Engineer: A lone phenylalanine stands out among the lysines and arginines of this site. The target is a winged helix DNA-binding domain-containing protein from Actinomycetota, and the binder is a nanobody.

Target: MTTEPTGSSTGDAAEHHPRHTLDEVIHSPVRLSVVAALSGVEKADFKTLRDTIELSDPTLSKQLTVLEAAGYVEISKERSGRRARTWVRLTGAGRAALGAHLDALRAIADLRLPPTSPPGA

Starting nanobody: QVQLVESGGGLVQAGGSLRLSCAASGSDIGGGVMGWYRQAPGKQRELVAAIDSDGITDYADSVKGRFTISRGNAKNTVYLQMNSLSVEDTAVYYCAATAGLTTDLEEGPEGYHYWGQGTQVTVSS

This is the structural model for those sequences.
Amino acid sequence: MTTEPTGSSTGDAAEHHPRHTLDEVIHSPVRLSVVAALSGVEKADFKTLRDTIELSDPTLSKQLTVLEAAGYVEISKERSGRRARTWVRLTGAGRAALGAHLDALRAIADLRLPPTSPPGA
Amino acid sequence: QVQLVESGGGLVQAGGSLRLSCAASGSDIGGGVMGWYRQAPGKQRELVAAIDSDGITDYADSVKGRFTISRGNAKNTVYLQMNSLSVEDTAVYYCAATAGLTTDLEEGPEGYHYWGQGTQVTVSS
């Protein structure tokens, strides 16, 4: 007597509107840009990332803190003399979350309204 | 937001000492660089000392051996111990901090995003 979950209008299948799988952490113009940029490299230093996505230091720092708290990036320091370099890498969880988020966006963009019914039907 | 509040300035005789304090309030800046700049009348603002989150320091040549910067990272506080003061040290001293994850000591004043209102240090002969 458990066929109702598969026959219901709100099952886990394609009947669910794709917006519900968007990731709120990644669904930000700035955070999406950060995560996408990191997805193309093993790691990036803070200044390179900042300049590539055209952010200020405070804005990038805040966004990386949000991404780190979500487990999507790892931040490390590397010291050489008086210079310390901050490195950022996308975690496996972050890479997977980006992929799922992009899939949801594509599904939203590809959704089509059903055809209009003929008159007198 | 981040606010920086200096204290410890004042009037002192040449050869004397002062200790400046700066406390960051509001959100932590994430352990970036903190430092001290000064501006004397008719001169440009210049770096005095900077310290990063790992405790590595940088000093202006004019203050090396006389000034010591230190940091209480748990409270987002930086200190400047100033010894053997001379008239040339008379200036307004500003506490400054970089945004969060910026850790490069070689940042010029443009790399410091938060500034205190300044505290006057006057050295009399």

Analyst: That is target F46, which meets binder L101 in CDR3. Numbering runs sequentially along each chain, not by an antibody scheme. Every structure and binding outcome here is computed, not measured.

Engineer: Call the best design so far the reference. With T103→S, would the binder hold the target more firmly?

Analyst: No, it is predicted to hold about as firmly, so the reference stays. T103 rests against target K77 and hydrogen-bonds to T86 and the A84 backbone. Serine only grazes them, suggesting those contacts add little net benefit.

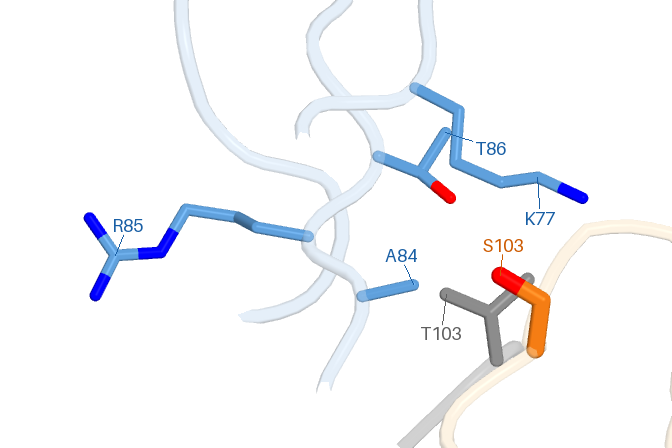
T103→S beside target K77, A84 and T86, with the old side chain gray, the new one orange and target residues blue. These views use one predicted model apiece and draw its polar contacts as dashes; the description keeps to bonds found in a majority of the models.

Engineer: What is your verdict on S53→L + D104→M: help, hindrance or neither?

Analyst: A predicted hindrance. S53 in CDR2 hydrogen-bonds to target K77, and D104 in CDR3 forms a salt bridge with target K47. Both become nonpolar, but the mutant has no reliable modelled pose, and either substitution could be responsible.

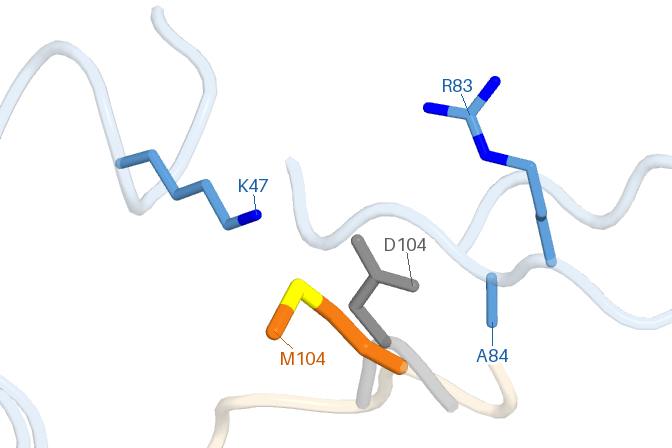
D104→M with target K47, R83 and A84.

Engineer: So if I introduce D54→T + L101→T, does binding go down?

Analyst: Yes, predicted binding drops. D54 in CDR2 pairs with target R79, while L101 nestles among target F46, S61, L64 and I75. The threonines remove a charge and shrink a hydrophobic side chain. Either could hurt, and the new pose is uncertain.

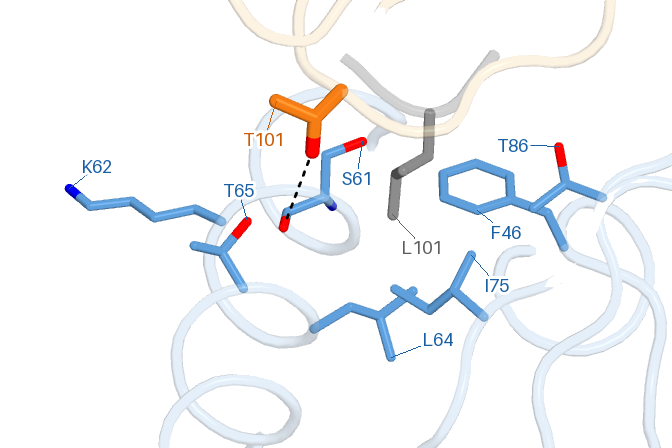
L101→T among target F46, S61, L64 and I75.

Engineer: Does T102→I weaken or strengthen binding?

Analyst: It strengthens predicted binding and becomes the reference. In CDR3, T102 hydrogen-bonds to target D57, whereas isoleucine lies against both D57 and F46. Covering the aromatic ring plausibly outweighs the lost bond. Binder D104 also shifts from target K47 to R83.

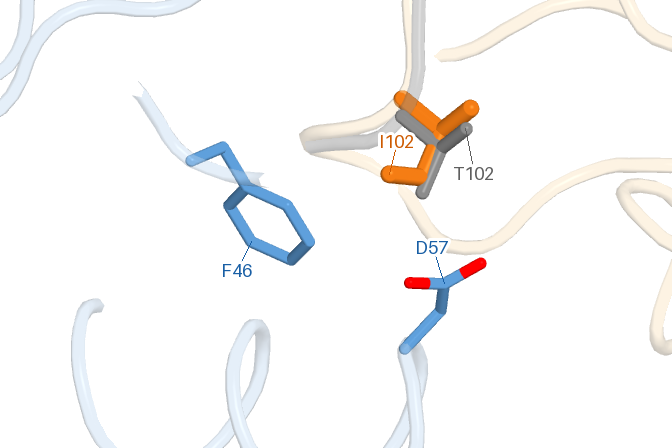
T102→I beside target F46 and D57.

Engineer: Does L101→T + D104→Y give the target a stronger partner than the reference?

Analyst: No, a far weaker one is predicted. L101 fills the hydrophobic patch around target F46, and D104 now has a salt bridge to target R83. Both interactions may suffer, but no dependable pose shows how, and the effects cannot be separated.

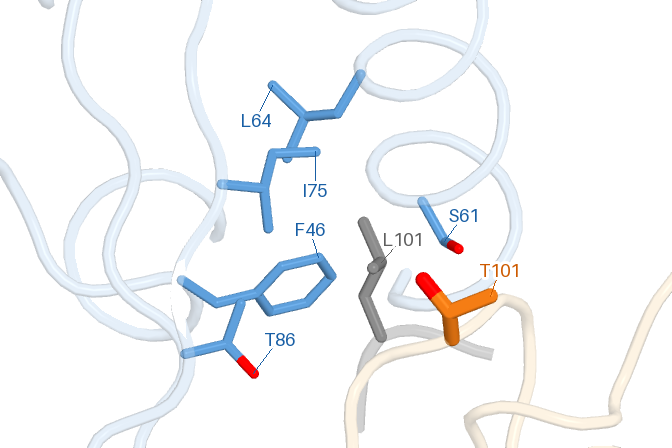
L101→T laid onto the earlier design's pose, with target F46, L64 and I75.

Engineer: Tag the L105→T mutant: better, worse or tie.

Analyst: Worse, by prediction. L105 in CDR3 leans on target R82, whose long carbon stem offers a nonpolar surface. Shorter, more polar threonine probably covers it less well, though its placement is unresolved.

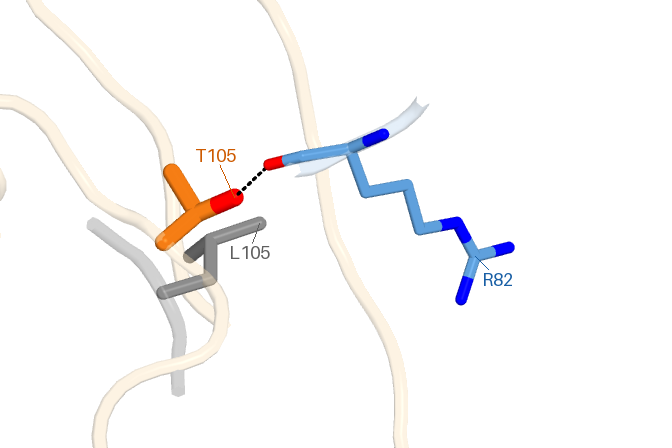
L105→T beside target R82.

Engineer: Would L101→Q give a firmer hold?

Analyst: No, the predicted hold is looser, with no trustworthy pose. This mutant isolates position 101. Glutamine would bring a polar amide to target F46, L64 and I75, so the patch seems to prefer a hydrophobe, consistent with both mutants carrying threonine there.

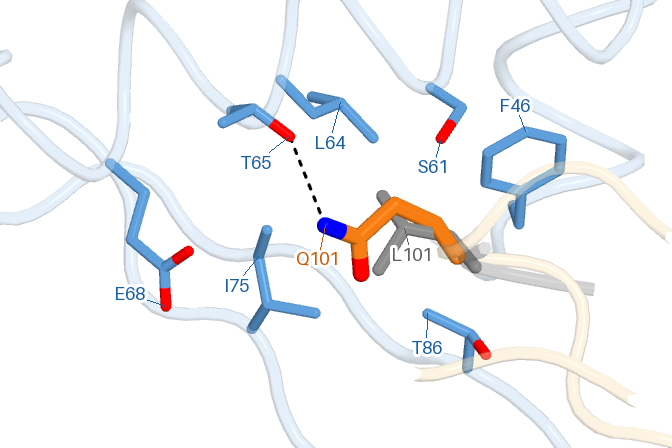
L101→Q among target F46, S61, L64 and I75.

Engineer: Is T103→I + Y114→F a help, a hindrance or neither?

Analyst: A predicted help, and both CDR3 substitutions carry forward. T103 contacts target K77, while isoleucine also reaches A84 and R85. Binder position 114 sits against target P58 with either ring. Binder E106 gains a salt bridge to target R82 too. Broader packing at 103 is a plausible cause, but neither substitution can take sole credit.

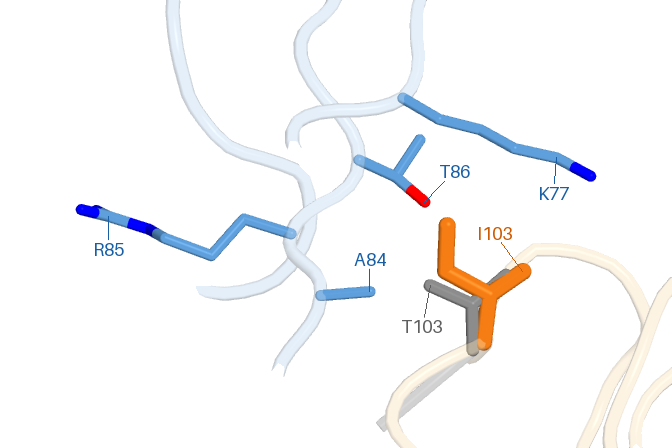
T103→I with target K77, A84 and R85.

Engineer: If I introduce I102→R, does binding fall?

Analyst: Yes, it is predicted to fall steeply. I102 touches target F46, K47 and D57. Arginine might seem a match for D57, but no convincing pose emerges. A long cation probably fits poorly next to K47 and sacrifices the compact packing against F46.

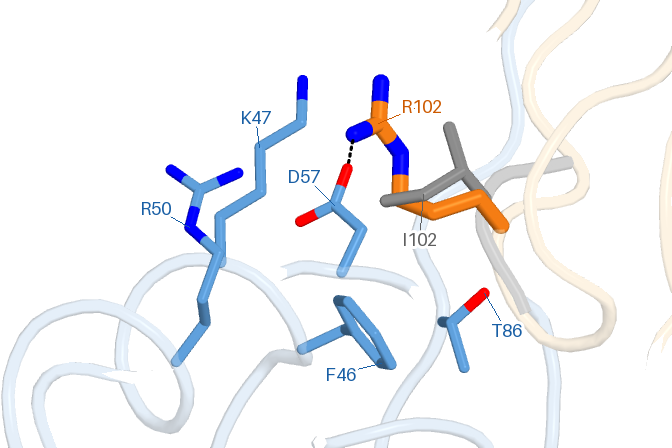
I102→R with target F46, K47, R50 and D57.

Engineer: Does E106→T weaken or strengthen binding?

Analyst: It strengthens computed binding and joins the reference. E106 in CDR3 forms salt bridges with target R82 and R83, while threonine simply rests against R82. The contacts do not explain the gain, though exposed salt bridges often contribute little because water solvates the separate charges well.

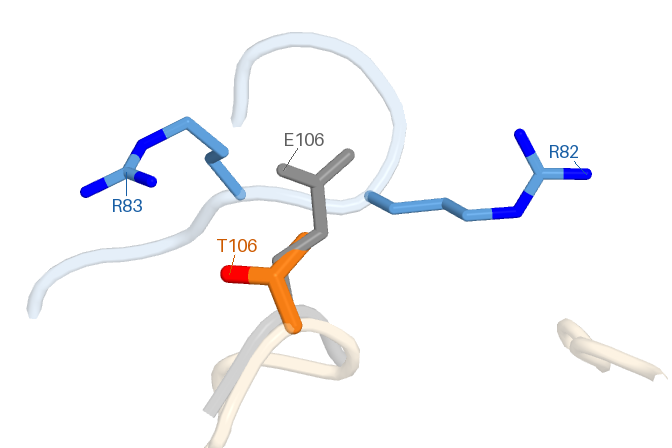
E106→T beside target R82 and R83.

Engineer: Would D54→M make a stronger partner?

Analyst: No, a much weaker one, as modelled. Methionine cannot replace the salt bridge from D54 to target R79, and the mutant finds no clear pose. This charge pair appears to matter, which also fits the earlier mutant containing D54→T.

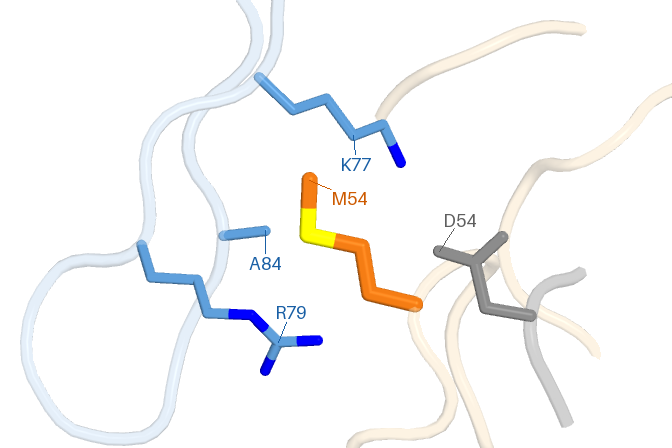
D54→M with target K77, R79 and A84.

Engineer: Better, worse or tie for G30→D?

Analyst: Better in the prediction, and it is kept. Neither glycine nor aspartate at this CDR1 position makes lasting contact with the target, but binder D28 gains a salt bridge to target K62, while binder L101 loses packing against target T86. The benefit may be indirect, through loop shape or added negative charge facing a basic site.

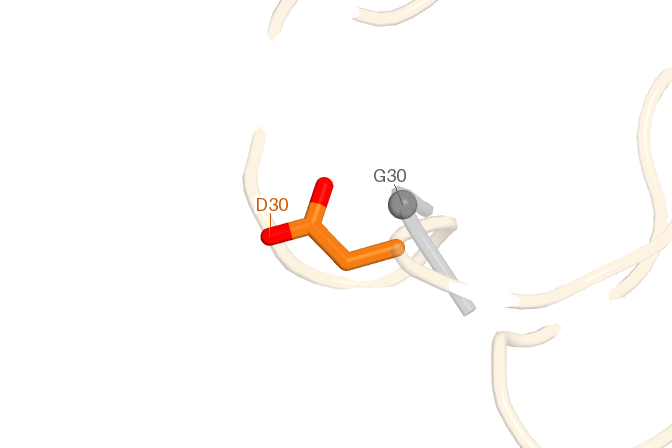
G30→D, with no target residue close enough to be drawn.

Engineer: With T106→I, would the binder grip more firmly?

Analyst: No, less firmly by prediction. Threonine contacts target R82, whereas isoleucine lies against R83. Binder L101 loses its backbone hydrogen bond to target S61, and binder D104 its packing against target A84. The larger hydrophobe may pull the loop out of position.

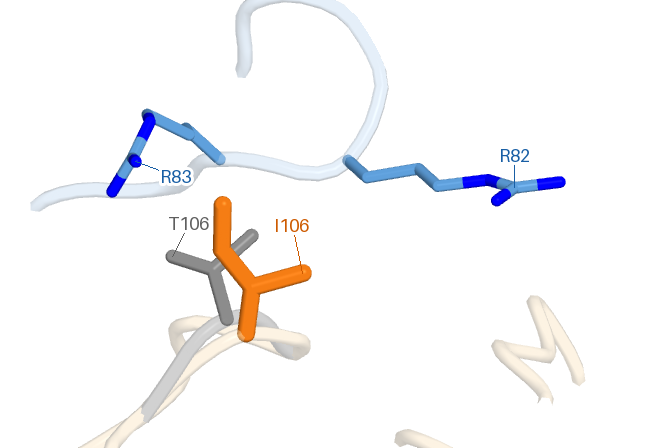
T106→I beside target R82 and R83.

Engineer: Your verdict on D104→I + H113→V?

Analyst: A large predicted hindrance. D104 now sits against target R83 and A84 and hydrogen-bonds to the A84 backbone, while H113 in CDR3 touches target P58. Isoleucine's side chain cannot make that bond, and valine may fall short of the proline. The pose is uncertain and the blame cannot be divided.

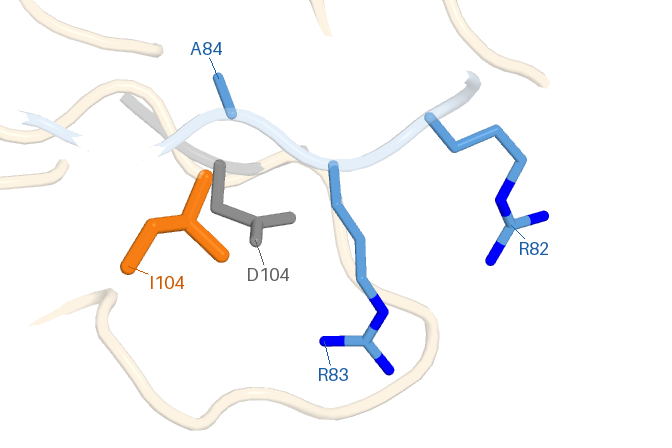
D104→I with target R82, R83 and A84.

Engineer: Does binding go down with A99→M?

Analyst: Yes, modelled binding drops. A99 in CDR3 fits against target D57 and P58, and methionine keeps only P58. Binder D28 loses its salt bridge to target K62, binder L101 its bond to S61, and binder D104 its packing on A84, although L101 regains packing against target T86. The extra bulk seems to disturb how the binder sits.

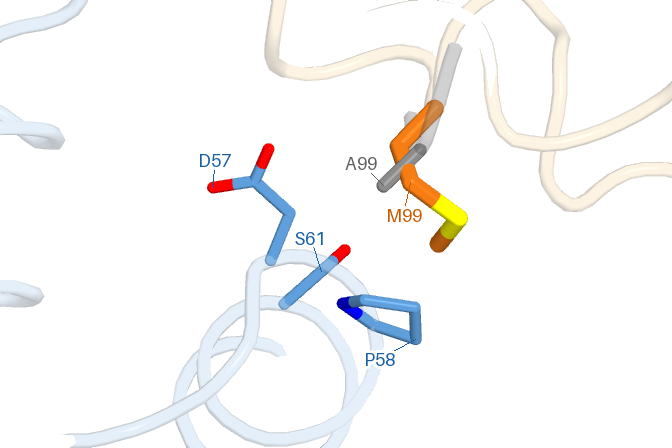
A99→M with target D57, P58 and S61.

Engineer: Does I103→N weaken or strengthen binding?

Analyst: It weakens predicted binding. Isoleucine presses against target K77 and A84, which asparagine only brushes. The hydrogen bonds from binder L101 to target S61 and binder D104 to target A84 also disappear. Nonpolar packing here may steady the loop; the earlier tie between threonine and serine could mean neither supplies enough.

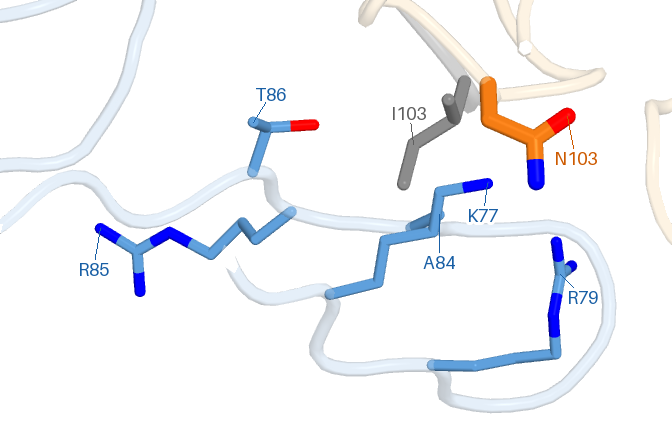
I103→N with target K77, R79 and A84.

Engineer: Does D104→L give the target a stronger partner?

Analyst: No, a far weaker one is expected, with no settled pose. Leucine has roughly aspartate's shape, but lacks both its charge beside target R83 and its hydrogen bond to the A84 backbone. That points to polar chemistry at 104, in line with the poorer paired mutants carrying methionine, tyrosine or isoleucine there.

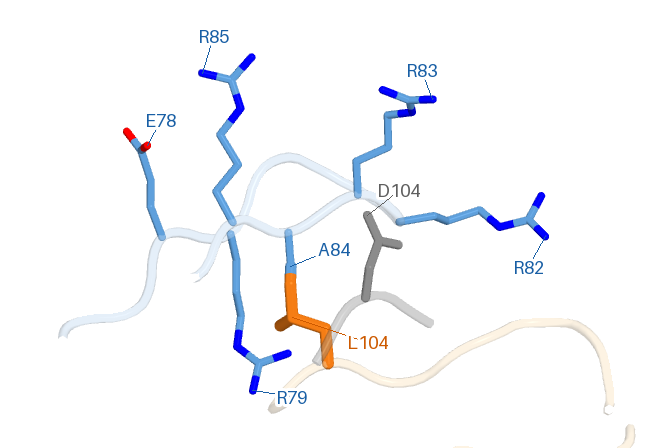
D104→L with target R82, R83, A84 and R85.

Engineer: Which design is best overall?

Analyst: The one carrying G30→D + T102→I + T103→I + E106→T + Y114→F. It is predicted to bind far better than the start, with moderate confidence in the modelled interface.

Final nanobody: QVQLVESGGGLVQAGGSLRLSCAASGSDIDGGVMGWYRQAPGKQRELVAAIDSDGITDYADSVKGRFTISRGNAKNTVYLQMNSLSVEDTAVYYCAATAGLIIDLTEGPEGYHFWGQGTQVTVSS

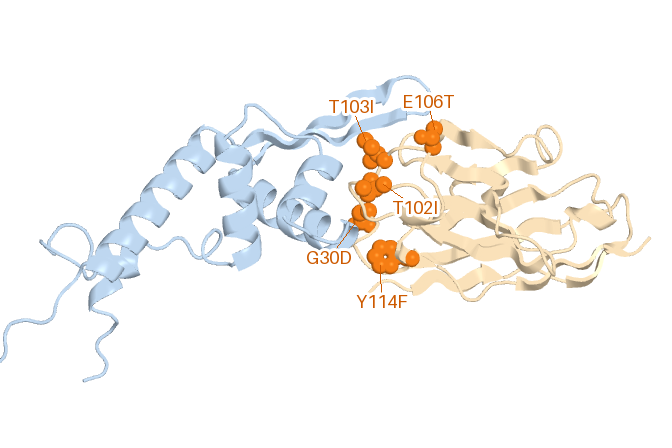
The whole final complex, target pale blue and binder pale orange, with side chains that differ from the start as orange spheres.

Engineer: What does this target want from a binder?

Analyst: The predictions favor a hydrophobic CDR3 core: leucine at 101 against target F46, L64 and I75, isoleucine at 102 against F46, isoleucine at 103 along K77 and A84, and leucine at 105 on R82.

Around it they favor well-placed acids, especially binder D54 facing target K77 and R79, and binder D104 at the A84 backbone. Binder D28, D52, D58 and E107 pair with target K62, R79, R82 and K47 respectively, though their individual worth is untested, and aspartate at binder position 30 seems to help indirectly. Not every charge pair pays: at 106, threonine is preferred to glutamate, and also to isoleucine.

On the binder, the predictions argue against polar replacements at 101, 103 or 105, arginine at 102, extra bulk at 99, and hydrophobic replacements for D54 or D104.